The target is Capsid protein; the chain used here may be only one domain of it.

Target sequence: MDEPKILPEWRQAVRDFLQEGFKAGDVISKAWLEEHFEIRALDEDEQMTAAEYQERQFKWLQCIDSFRAELLEEHQIYLANVHGTGYRLVPPGDQTAVAQDRFEAQVRKAYKQTDKTLRNVRLAELTDDERRKNVDAIAKLSMLRGMHKGLLE

Starting binder, a 63-residue minibinder and the first current lead: SKELLEKLLRLAEGLLATPDAPDAKRFAYRILKMVEENELDSEQLMDKIDVVEEYIAFVKKNS

Predicted complex (target, then binder):
Amino acid sequence: MDEPKILPEWRQAVRDFLQEGFKAGDVISKAWLEEHFEIRALDEDEQMTAAEYQERQFKWLQCIDSFRAELLEEHQIYLANVHGTGYRLVPPGDQTAVAQDRFEAQVRKAYKQTDKTLRNVRLAELTDDERRKNVDAIAKLSMLRGMHKGLLE
Amino acid sequence: SKELLEKLLRLAEGLLATPDAPDAKRFAYRILKMVEENELDSEQLMDKIDVVEEYIAFVKKNS
């Protein structure tokens, strides 16, 4: 028995990925990732039960989340999902636009959800002070939403 | 995005509505729990949509 720790499969996959020499714009196949996460193959065996398949898929979700996070945070490599194919190594020149598009979508969602909650308070159950805070919050949100929209255009 | 979340929820609801499929219901509940407990970004939502669609295809091929 050797060393005090064994790397999780996704950490070893990060090492393998960095050694492989993938280039900006490459699409890393899901098969490559499954192999390096040590995910049980869906080959000619066909003996996998539905329960085993589910655990396989949840292990995949855990591994891909951790793998992508480490590549981004520690190695400045951003992978974007290519539906049904794999993950694209986003060229650094495209990464700002991708991040901005994601930010804009999240902000629009947050404004809409917050506005909905603020406008659907049972006002009759509020004190005068609570009503004043509600009106003030709606006004502030509307102003911020308008300023944000102007900056993005 | 909202569209991705709505798609994921629709897929999970379809699994919950499947009669005599306890494995599918367990899978759907686990996905829904992740959605409830986390603020998922678009990439995480797409990953989960992919997995749910693959599960549906797996069940169809093996039924």
């Amino acid at each position: 028995m050797d060393e005090p720790k064994i790397l999780p499969e996704w950490r070893q996959a990060v090492r393998d990925f960095l050694q492989e020499g993938f280039k900006a714009g490459d699409v890393i196949s899901k098969a490559w990732l499954e192999e390096h996460f040590e995910i049980r193959a869906l080959d000619e065996d066909e003996q996998m039960t539905a329960a085993e398949y589910q655990e396989r898929q949840f292990k995949w979700l855990q591994c891909i989340d951790s793998f992508r996070a480490e590549l981004l945070e520690e190695h400045q490599i951003y992978l974007a999902n290519v539906h049904g194919t794999g993950y694209r190594l986003v060229p650094p020149g495209d990464q700002t636009a991708v991040a901005q598009d994601r930010f804009e979508a999240q902000v629009r969602k947050a404004y809409k959800q917050t506005d909905k909650t603020l406008r659907n308070v049972r006002l009759a159950e509020l004190t005068d002070d609570e009503r004043r805070k509600n009106v003030d919050a709606i006004a502030k949100l509307s102003m911020l939403r308008g300023m944000h929209k102007g900056l993005l255009e | 995005s909202k569209e991705l979340l709505e798609k994921l929820l629709r897929l999970a609801e379809g699994l919950l509505a499947t009669p005599d499929a306890p494995d599918a219901k367990r899978f759907a509940y686990r996905i829904l729990k992740m959605v409830e407990e986390n603020e998922l970004d678009s990439e995480q939502l797409m990953d989960k949509i992919d997995v749910v669609e693959e599960y549906i295809a797996f069940v169809k091929k093996n039924s």

Every structure, contact and effect on binding described here is computed: a reasonable guess from a structure prediction model, not a laboratory measurement.

## Glutamate 39 to glycine

Glutamate 39 sits in the binder's loop between helices 2 and 3, with no steady contact to the target. The swap removes its charged side chain entirely. Is predicted binding to the target preserved, improved, or reduced?

Improved, so the glycine is carried forward. Gly39 touches nothing on the target either. Elsewhere, the binder's Met34 now also rests against the target's Leu61, while Asp23 loses its contact with the target's Ala50. These small shifts don't clearly explain the gain; a more flexible loop may help, but that is a guess.

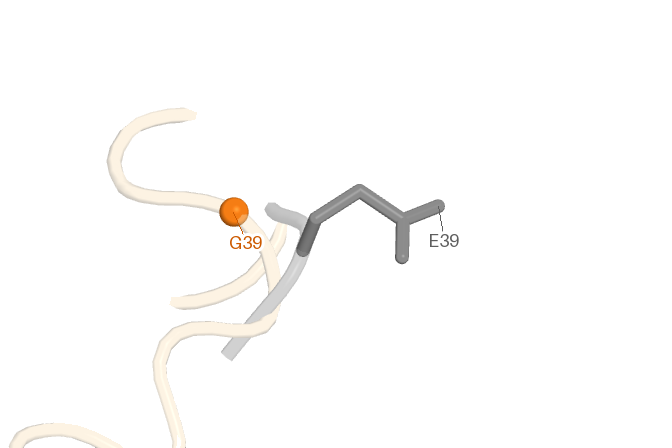
Close-up of glutamate 39 to glycine, with the old side chain in gray and the new residue in orange; target residues would be blue, but none is close enough to be drawn. Throughout, dashed lines are the polar contacts of just the one model drawn; the discussion ignores those that don't recur across predictions.

## Arginine 30 to lysine, with phenylalanine 58 to tyrosine

Arg30, on binder helix 2, forms a salt bridge with the target's Glu55 and lies against the target's Phe58. The binder's own Phe58, on helix 3, lies against the target's Tyr53. Classify the effect of making both swaps on predicted binding: increased, decreased, or unchanged?

Decreased, so the current lead stays. Lys30 keeps its contact with the target's Phe58 but loses the salt bridge, and Tyr58 still meets Tyr53. Asp23 regains Ala50. The missing salt bridge is a plausible cause, but the swaps arrive together, so neither can be blamed alone.

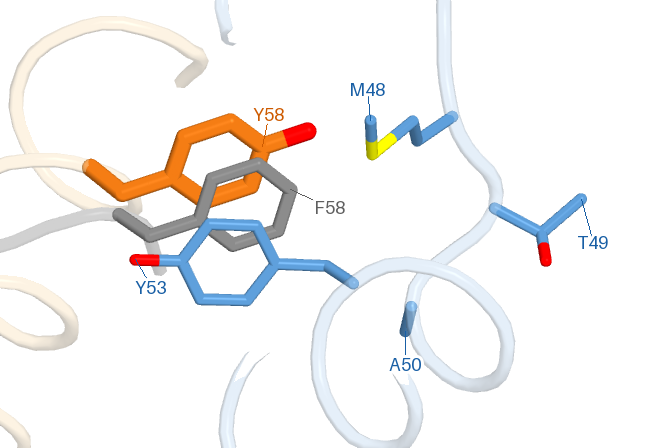
Close-up of phenylalanine 58 to tyrosine, with the target's Met48, Thr49, Ala50 and Tyr53.

## Glutamine 44 to lysine

Gln44, on binder helix 3, makes only slight contact with the target's Asp65 and Arg68. The swap puts a positive charge beside one acidic and one basic residue. Does this mutant outperform the current lead in predicted binding?

No, they perform about alike, and the lead is kept. Lys44 makes the same light contacts. Nearby, the binder's Glu43 gains a salt bridge with Arg68, and Asp50 gains a hydrogen bond to the backbone of the target's Gly84, yet neither shows up as a benefit. Attraction to Asp65 and repulsion from Arg68 may roughly cancel.

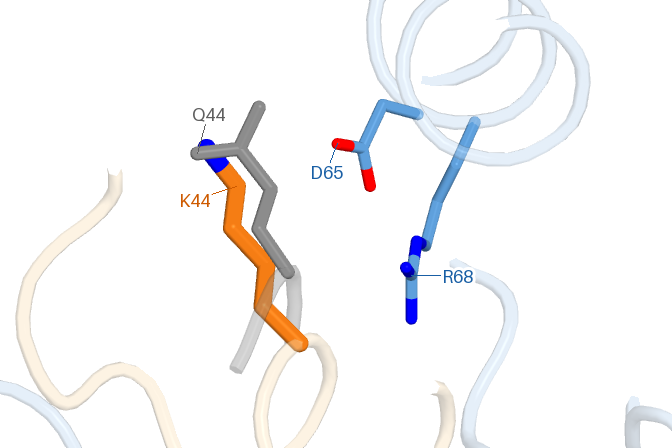
Close-up of glutamine 44 to lysine, with the target's Asp65 and Arg68.

## Aspartate 50 to leucine

Asp50, on binder helix 3, hydrogen-bonds to the target's Asn81 and His83. Leucine is similar in size but greasy and uncharged. How would predicted binding shift if the binder took on this swap?

It would likely weaken, and the lead is unchanged. The model finds no dependable placement for this mutant, so Leu50's contacts can't be read. The likely reason is that leucine's side chain cannot hydrogen-bond, leaving two polar target residues without their partner.

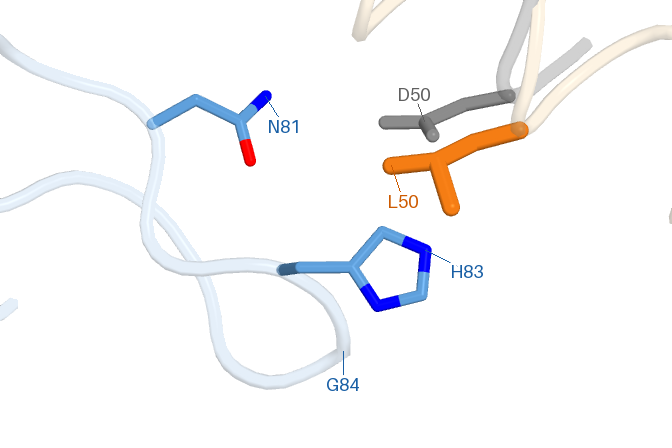
Close-up of aspartate 50 to leucine, with the target's Asn81, His83 and Gly84.

## Valine 51 to asparagine, with phenylalanine 58 to leucine

Both residues are on binder helix 3. Val51 nestles against the target's Gln57 and Leu61, and Phe58 against its Tyr53. One swap brings in a polar side chain; the other trades an aromatic ring for a smaller, non-aromatic group. Is the mutant predicted to bind tighter or looser?

Looser, by a wide margin, so neither swap is kept. The complex is no longer placed with confidence, and no new contacts can be trusted. A polar asparagine probably suits Leu61 poorly, and leucine offers Tyr53 no ring, but this pair cannot show how much each swap costs.

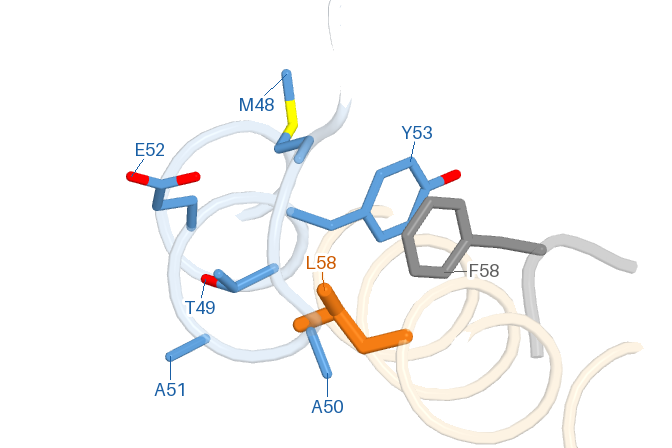
Close-up of phenylalanine 58 to leucine, the mutant laid onto the earlier design's pose, with target residues Met48 through Tyr53.

## Glutamate 54 to methionine

Glu54, on binder helix 3, has a salt bridge with the target's Lys30 and a hydrogen bond to its Gln57, while its own backbone hydrogen-bonds to the target's Tyr53. Methionine is of similar length but has no charge. Would this mutant be a stronger or a weaker candidate for binding the target?

Weaker, the model suggests, and the glutamate stays. Met54 keeps the backbone bond to Tyr53 and leans on the target's Leu42, but the links to Lys30 and Gln57 are gone. Asp50 picks up a salt bridge with Lys30, and Asp23 touches Ala50 again. These gains don't appear to repay the lost charge at position 54.

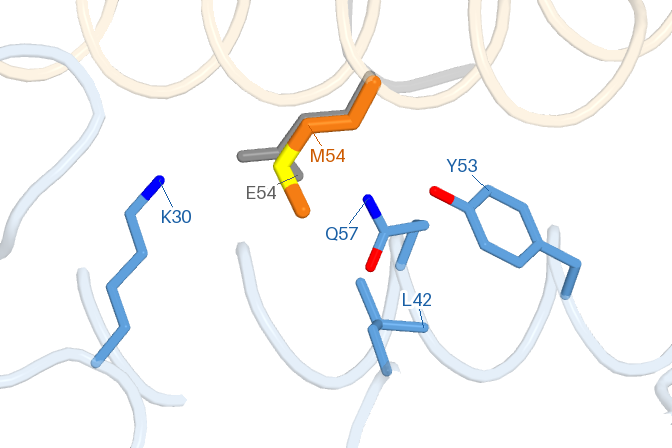
Close-up of glutamate 54 to methionine, with the target's Lys30, Leu42, Tyr53 and Gln57.

## Glutamate 54 to isoleucine

The same glutamate, with the same three partners, Lys30, Gln57 and Tyr53, now gives way to a branched, greasy side chain. Is predicted binding preserved, improved, or reduced?

Reduced, and heavily; the current lead stands. This time no reliable pose emerges, so the contacts of Ile54 remain unknown. Like methionine, isoleucine cannot pair with the positive Lys30, which probably accounts for part of the loss. Why it fares so much worse than methionine, the contacts don't say.

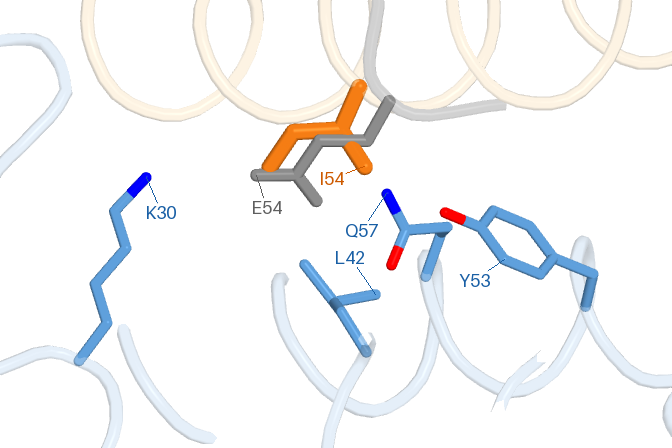
Close-up of glutamate 54 to isoleucine, with the target's Lys30, Leu42, Tyr53 and Gln57.

## Phenylalanine 27 to valine, with isoleucine 31 to alanine

These neighbors on binder helix 2 both face the target's Phe58, and Phe27 also touches its Gln54. Both swaps keep the surface nonpolar but make it smaller. Classify the effect on predicted binding: increased, decreased, or unchanged?

Decreased, by a large amount, so both original residues remain. The model can't settle the mutant on the target. The likely reason is lost bulk against the target's Phe58, though the pair leaves open which residue matters more.

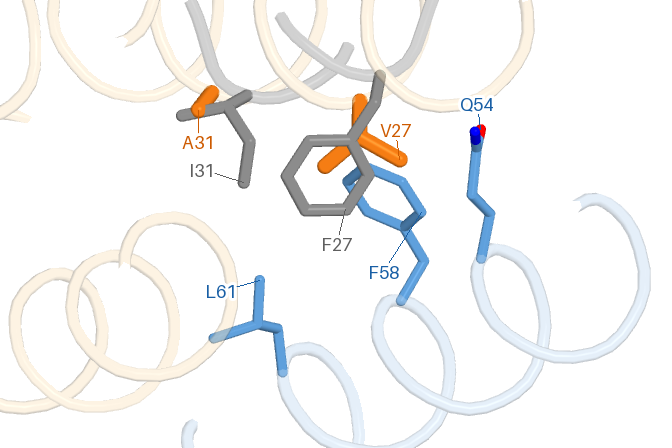
Close-up of phenylalanine 27 to valine and isoleucine 31 to alanine, the mutant laid onto the earlier design's pose, with the target's Gln54, Phe58 and Leu61.

## Phenylalanine 27 to serine

Here Phe27, which covers the target's Gln54 and Phe58, changes alone, to a small polar residue. Does the mutant outperform the current lead in predicted binding?

No, it underperforms badly, and the lead is retained. Its pose is too uncertain to give contacts for Ser27. Because nothing else changes, this loss does belong to position 27: a small polar side chain probably cannot replace a large aromatic one beside the target's Phe58.

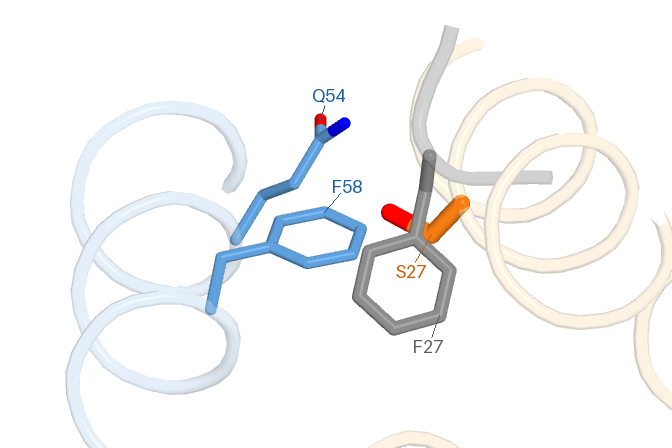
Close-up of phenylalanine 27 to serine, with the target's Gln54 and Phe58.

## Methionine 46 to glutamine, with phenylalanine 58 to isoleucine

On binder helix 3, Met46 lies against the target's Asn81, and Phe58 against its Tyr53. Glutamine is polar but of similar length; isoleucine is greasy but lacks a ring. How would predicted binding shift with both in place?

It would probably weaken a great deal, so the lead carries on as before. No trustworthy arrangement of the complex comes out. Losing the aromatic ring opposite Tyr53 may contribute, but the glutamine could be at fault too, and this mutant can't separate them.

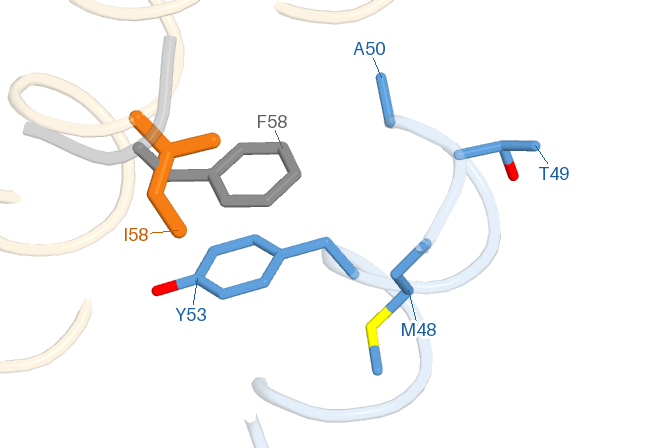
Close-up of phenylalanine 58 to isoleucine, the mutant laid onto the earlier design's pose, with the target's Met48, Thr49, Ala50 and Tyr53.

## Arginine 30 to glutamine, with tyrosine 55 to aspartate

Arg30 holds the target's Glu55 in a salt bridge and rests on its Phe58. Tyr55, on binder helix 3, covers the target's Tyr53 and Gln54. The swaps remove a positive charge and replace an aromatic ring with a negative charge. Tighter or looser predicted binding?

Much looser, and neither swap is adopted. The mutant has no well-defined pose. Glutamine cannot form a salt bridge with Glu55, and aspartate lacks the ring that met Tyr53; either loss, or both, could be responsible.

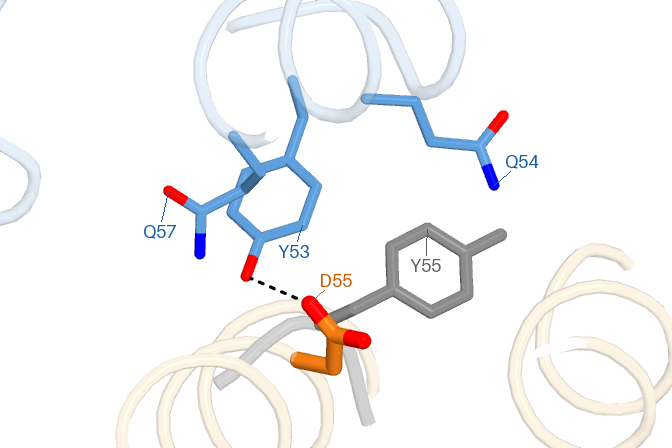
Close-up of tyrosine 55 to aspartate, with the target's Tyr53, Gln54 and Gln57.

## Glutamate 43 to phenylalanine

Glu43, near the start of binder helix 3, touches the target's Ala80, and its side chain hydrogen-bonds to the backbone of the target's Asn81. Phenylalanine is bulkier and nonpolar. Would this mutant be a stronger or a weaker candidate for binding?

Weaker, by the model's estimate, so glutamate holds its place for now. Where Phe43 would sit is unclear. Its side chain cannot make the hydrogen bond to Asn81, which is a likely part of the problem.

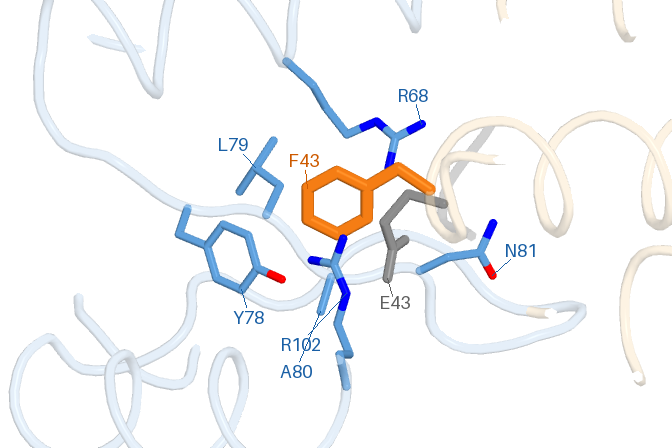
Close-up of glutamate 43 to phenylalanine, with the target's Arg68, Tyr78, Leu79, Ala80, Asn81 and Arg102.

## Phenylalanine 27 to glutamate

Phe27 is swapped alone once more, this time for a negatively charged residue facing the target's Gln54 and Phe58. Is predicted binding preserved, improved, or reduced?

Reduced, again by a large step, and the phenylalanine stays. No firm pose is available. A charged side chain is probably a poor match for the greasy face of the target's Phe58, in line with the result for serine here.

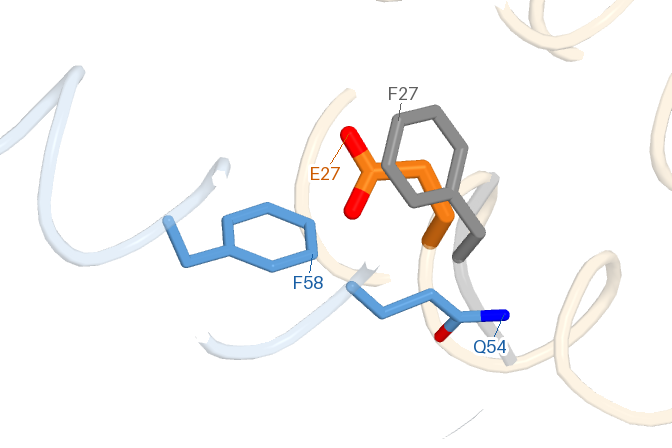
Close-up of phenylalanine 27 to glutamate, the mutant laid onto the earlier design's pose, with the target's Gln54 and Phe58.

## Lysine 48 to arginine

Lys48, on binder helix 3, lies along the target's Leu61. Arginine keeps the positive charge but has a larger head group. Classify the effect on predicted binding: increased, decreased, or unchanged?

Increased, and by a large amount; this mutant becomes the current lead. Arg48 still covers Leu61 and adds a salt bridge with the target's Asp65. The binder's Asp41 also settles against the target's Arg102. The new pairing of opposite charges at Asp65 is the likeliest source of the gain.

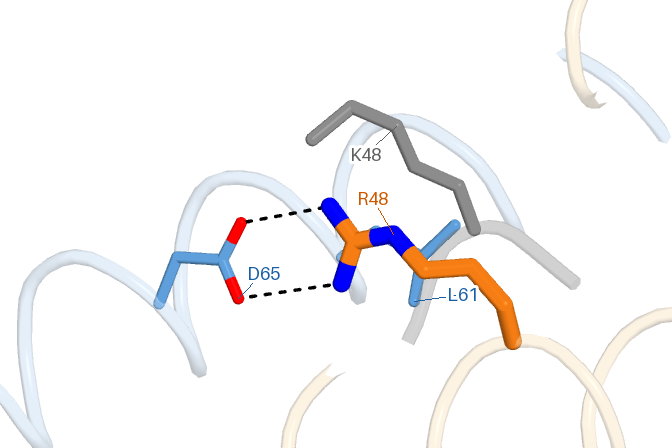
Close-up of lysine 48 to arginine, with the target's Leu61 and Asp65.

## Serine 1 to alanine, with aspartate 41 to serine

Ser1, at the binder's first position, has no steady contact with the target. Asp41, in the loop before helix 3, touches the target's Arg102 and forms a salt bridge with it. Does the double mutant outperform the current lead in predicted binding?

No, it underperforms, and the lead keeps both original residues. Ala1 just grazes the target's Asp101, and Ser41 has only a faint contact with Arg102. Losing the negative charge opposite Arg102 is the probable reason, although the change at position 1 is not tested separately.

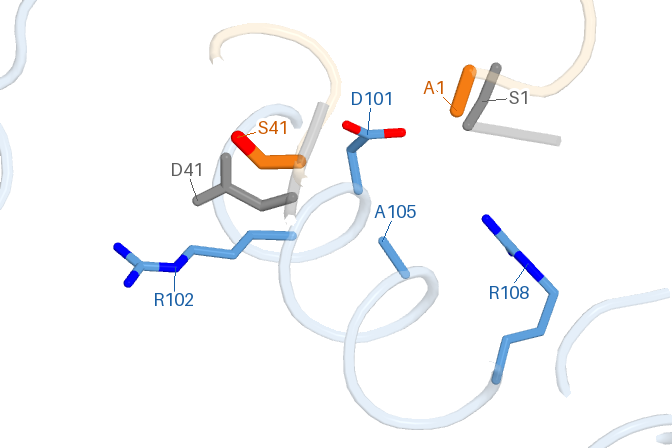
Close-up of serine 1 to alanine and aspartate 41 to serine, with the target's Asp101, Arg102, Ala105 and Arg108.

## Methionine 34 to glutamine, with glutamate 43 to glutamine

Met34, on binder helix 2, touches the target's Phe58 and Leu61. Glu43 lies against the target's Arg68, Tyr78 and Ala80, and its side chain hydrogen-bonds to the backbone of Asn81. Both become glutamine, polar but uncharged. How would predicted binding shift?

It would probably strengthen, and both swaps are carried forward in a new current lead. Gln43 keeps every contact of the glutamate, including the hydrogen bond. Gln34 keeps Phe58 but lets go of Leu61. With no contact gained, the listed interactions don't explain the improvement, nor can it be assigned to one swap.

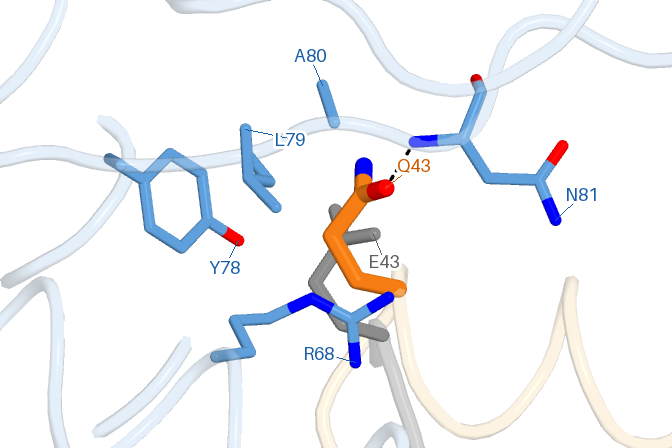
Close-up of glutamate 43 to glutamine, with the target's Arg68, Tyr78, Leu79, Ala80 and Asn81.

## Glutamate 54 to aspartate

Glu54 again starts with its salt bridge to the target's Lys30, its hydrogen bond to Gln57 and its backbone bond to Tyr53. Aspartate keeps the negative charge on a shorter side chain. Tighter or looser predicted binding?

Neither, really; the two come out about the same, and the lead keeps its glutamate. Asp54 retains the salt bridge and the backbone bond, losing only Gln57. Set beside methionine and isoleucine, this suggests that the negative charge matters more here than the exact length.

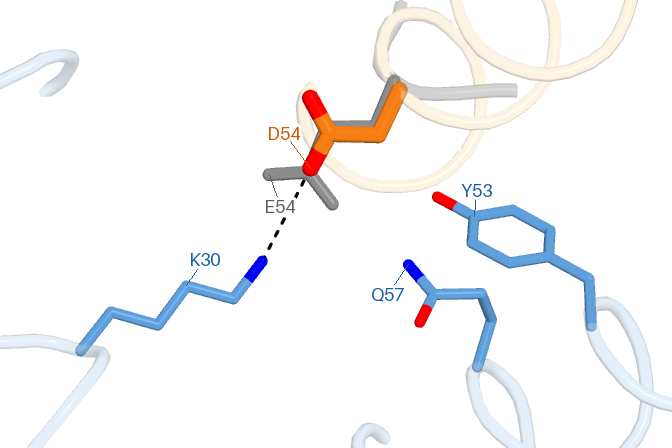
Close-up of glutamate 54 to aspartate, with the target's Lys30, Tyr53 and Gln57.

## Aspartate 47 to leucine

Asp47, on binder helix 3, forms a salt bridge with the target's Arg68, hydrogen-bonds to Asn81 and Tyr87, and touches Tyr87, but it also sits uncomfortably near the like-charged Asp65. Leucine would remove both the repulsion and the polar contacts. Would this mutant be a stronger or a weaker candidate?

Far weaker, according to the model, and the aspartate remains. Leu47 finds greasy company in the target's Trp60, Leu61 and Ile64. The binder's Asp23 and Arg30 gain hydrogen bonds to Gln54, and Gln43 gains one to Tyr78. Against that, Met46 loses its contact with Asn81, Asp50 its hydrogen bond to Asn81, and Glu54 its backbone bond to Tyr53. The lost salt bridge and hydrogen bonds probably outweigh the new nonpolar contacts.

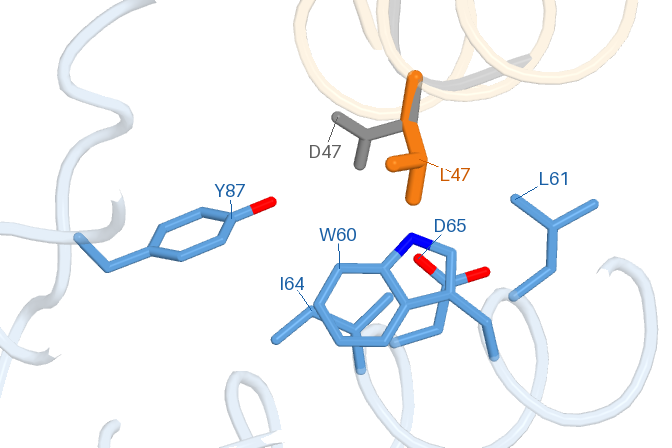
Close-up of aspartate 47 to leucine, the old binder laid onto the new pose, with the target's Trp60, Leu61, Ile64, Asp65 and Tyr87.

## What this target wants from a binder

The overall best is the lead carrying glycine 39, arginine 48, glutamine 34 and glutamine 43, predicted to bind far better than the starting design.

Final binder sequence: SKELLEKLLRLAEGLLATPDAPDAKRFAYRILKQVEENGLDSQQLMDRIDVVEEYIAFVKKNS

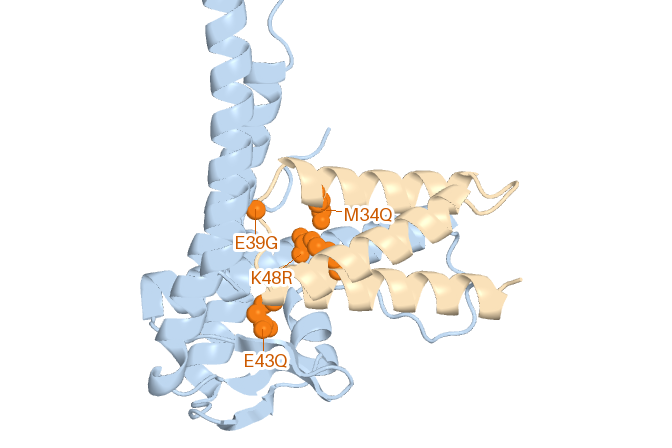
The whole final complex, target in pale blue and binder in pale orange, with the side chains that differ from the start shown as orange spheres.

The predictions favor a greasy, aromatic patch bordered by well-matched charges. On binder helix 2, position 27 needs a large aromatic side chain against the target's Phe58; serine and glutamate each fail there alone. Isoleucine 31 appears to support it, and arginine 30 to pair with Glu55, but both were changed only alongside other residues.

On helix 3, the model favors a negative charge at position 54 for Lys30, aspartate at 47 for Arg68, Asn81 and Tyr87, and aspartate at 50 for Asn81 and His83. Arginine at 48 is preferred over lysine, probably because it reaches Asp65 while still covering Leu61. Position 43 tolerates glutamine, which keeps the hydrogen bond to Asn81's backbone, but not phenylalanine. Position 44 accepts glutamine or lysine equally.

More tentatively, valine 51, tyrosine 55 and phenylalanine 58 look worth keeping for their nonpolar or aromatic contacts, and aspartate 41 for Arg102; every test of these came with a second swap. Above all, the predictions advise against putting greasy side chains where the target offers charged or hydrogen-bonding partners, and against small or charged ones facing its Phe58.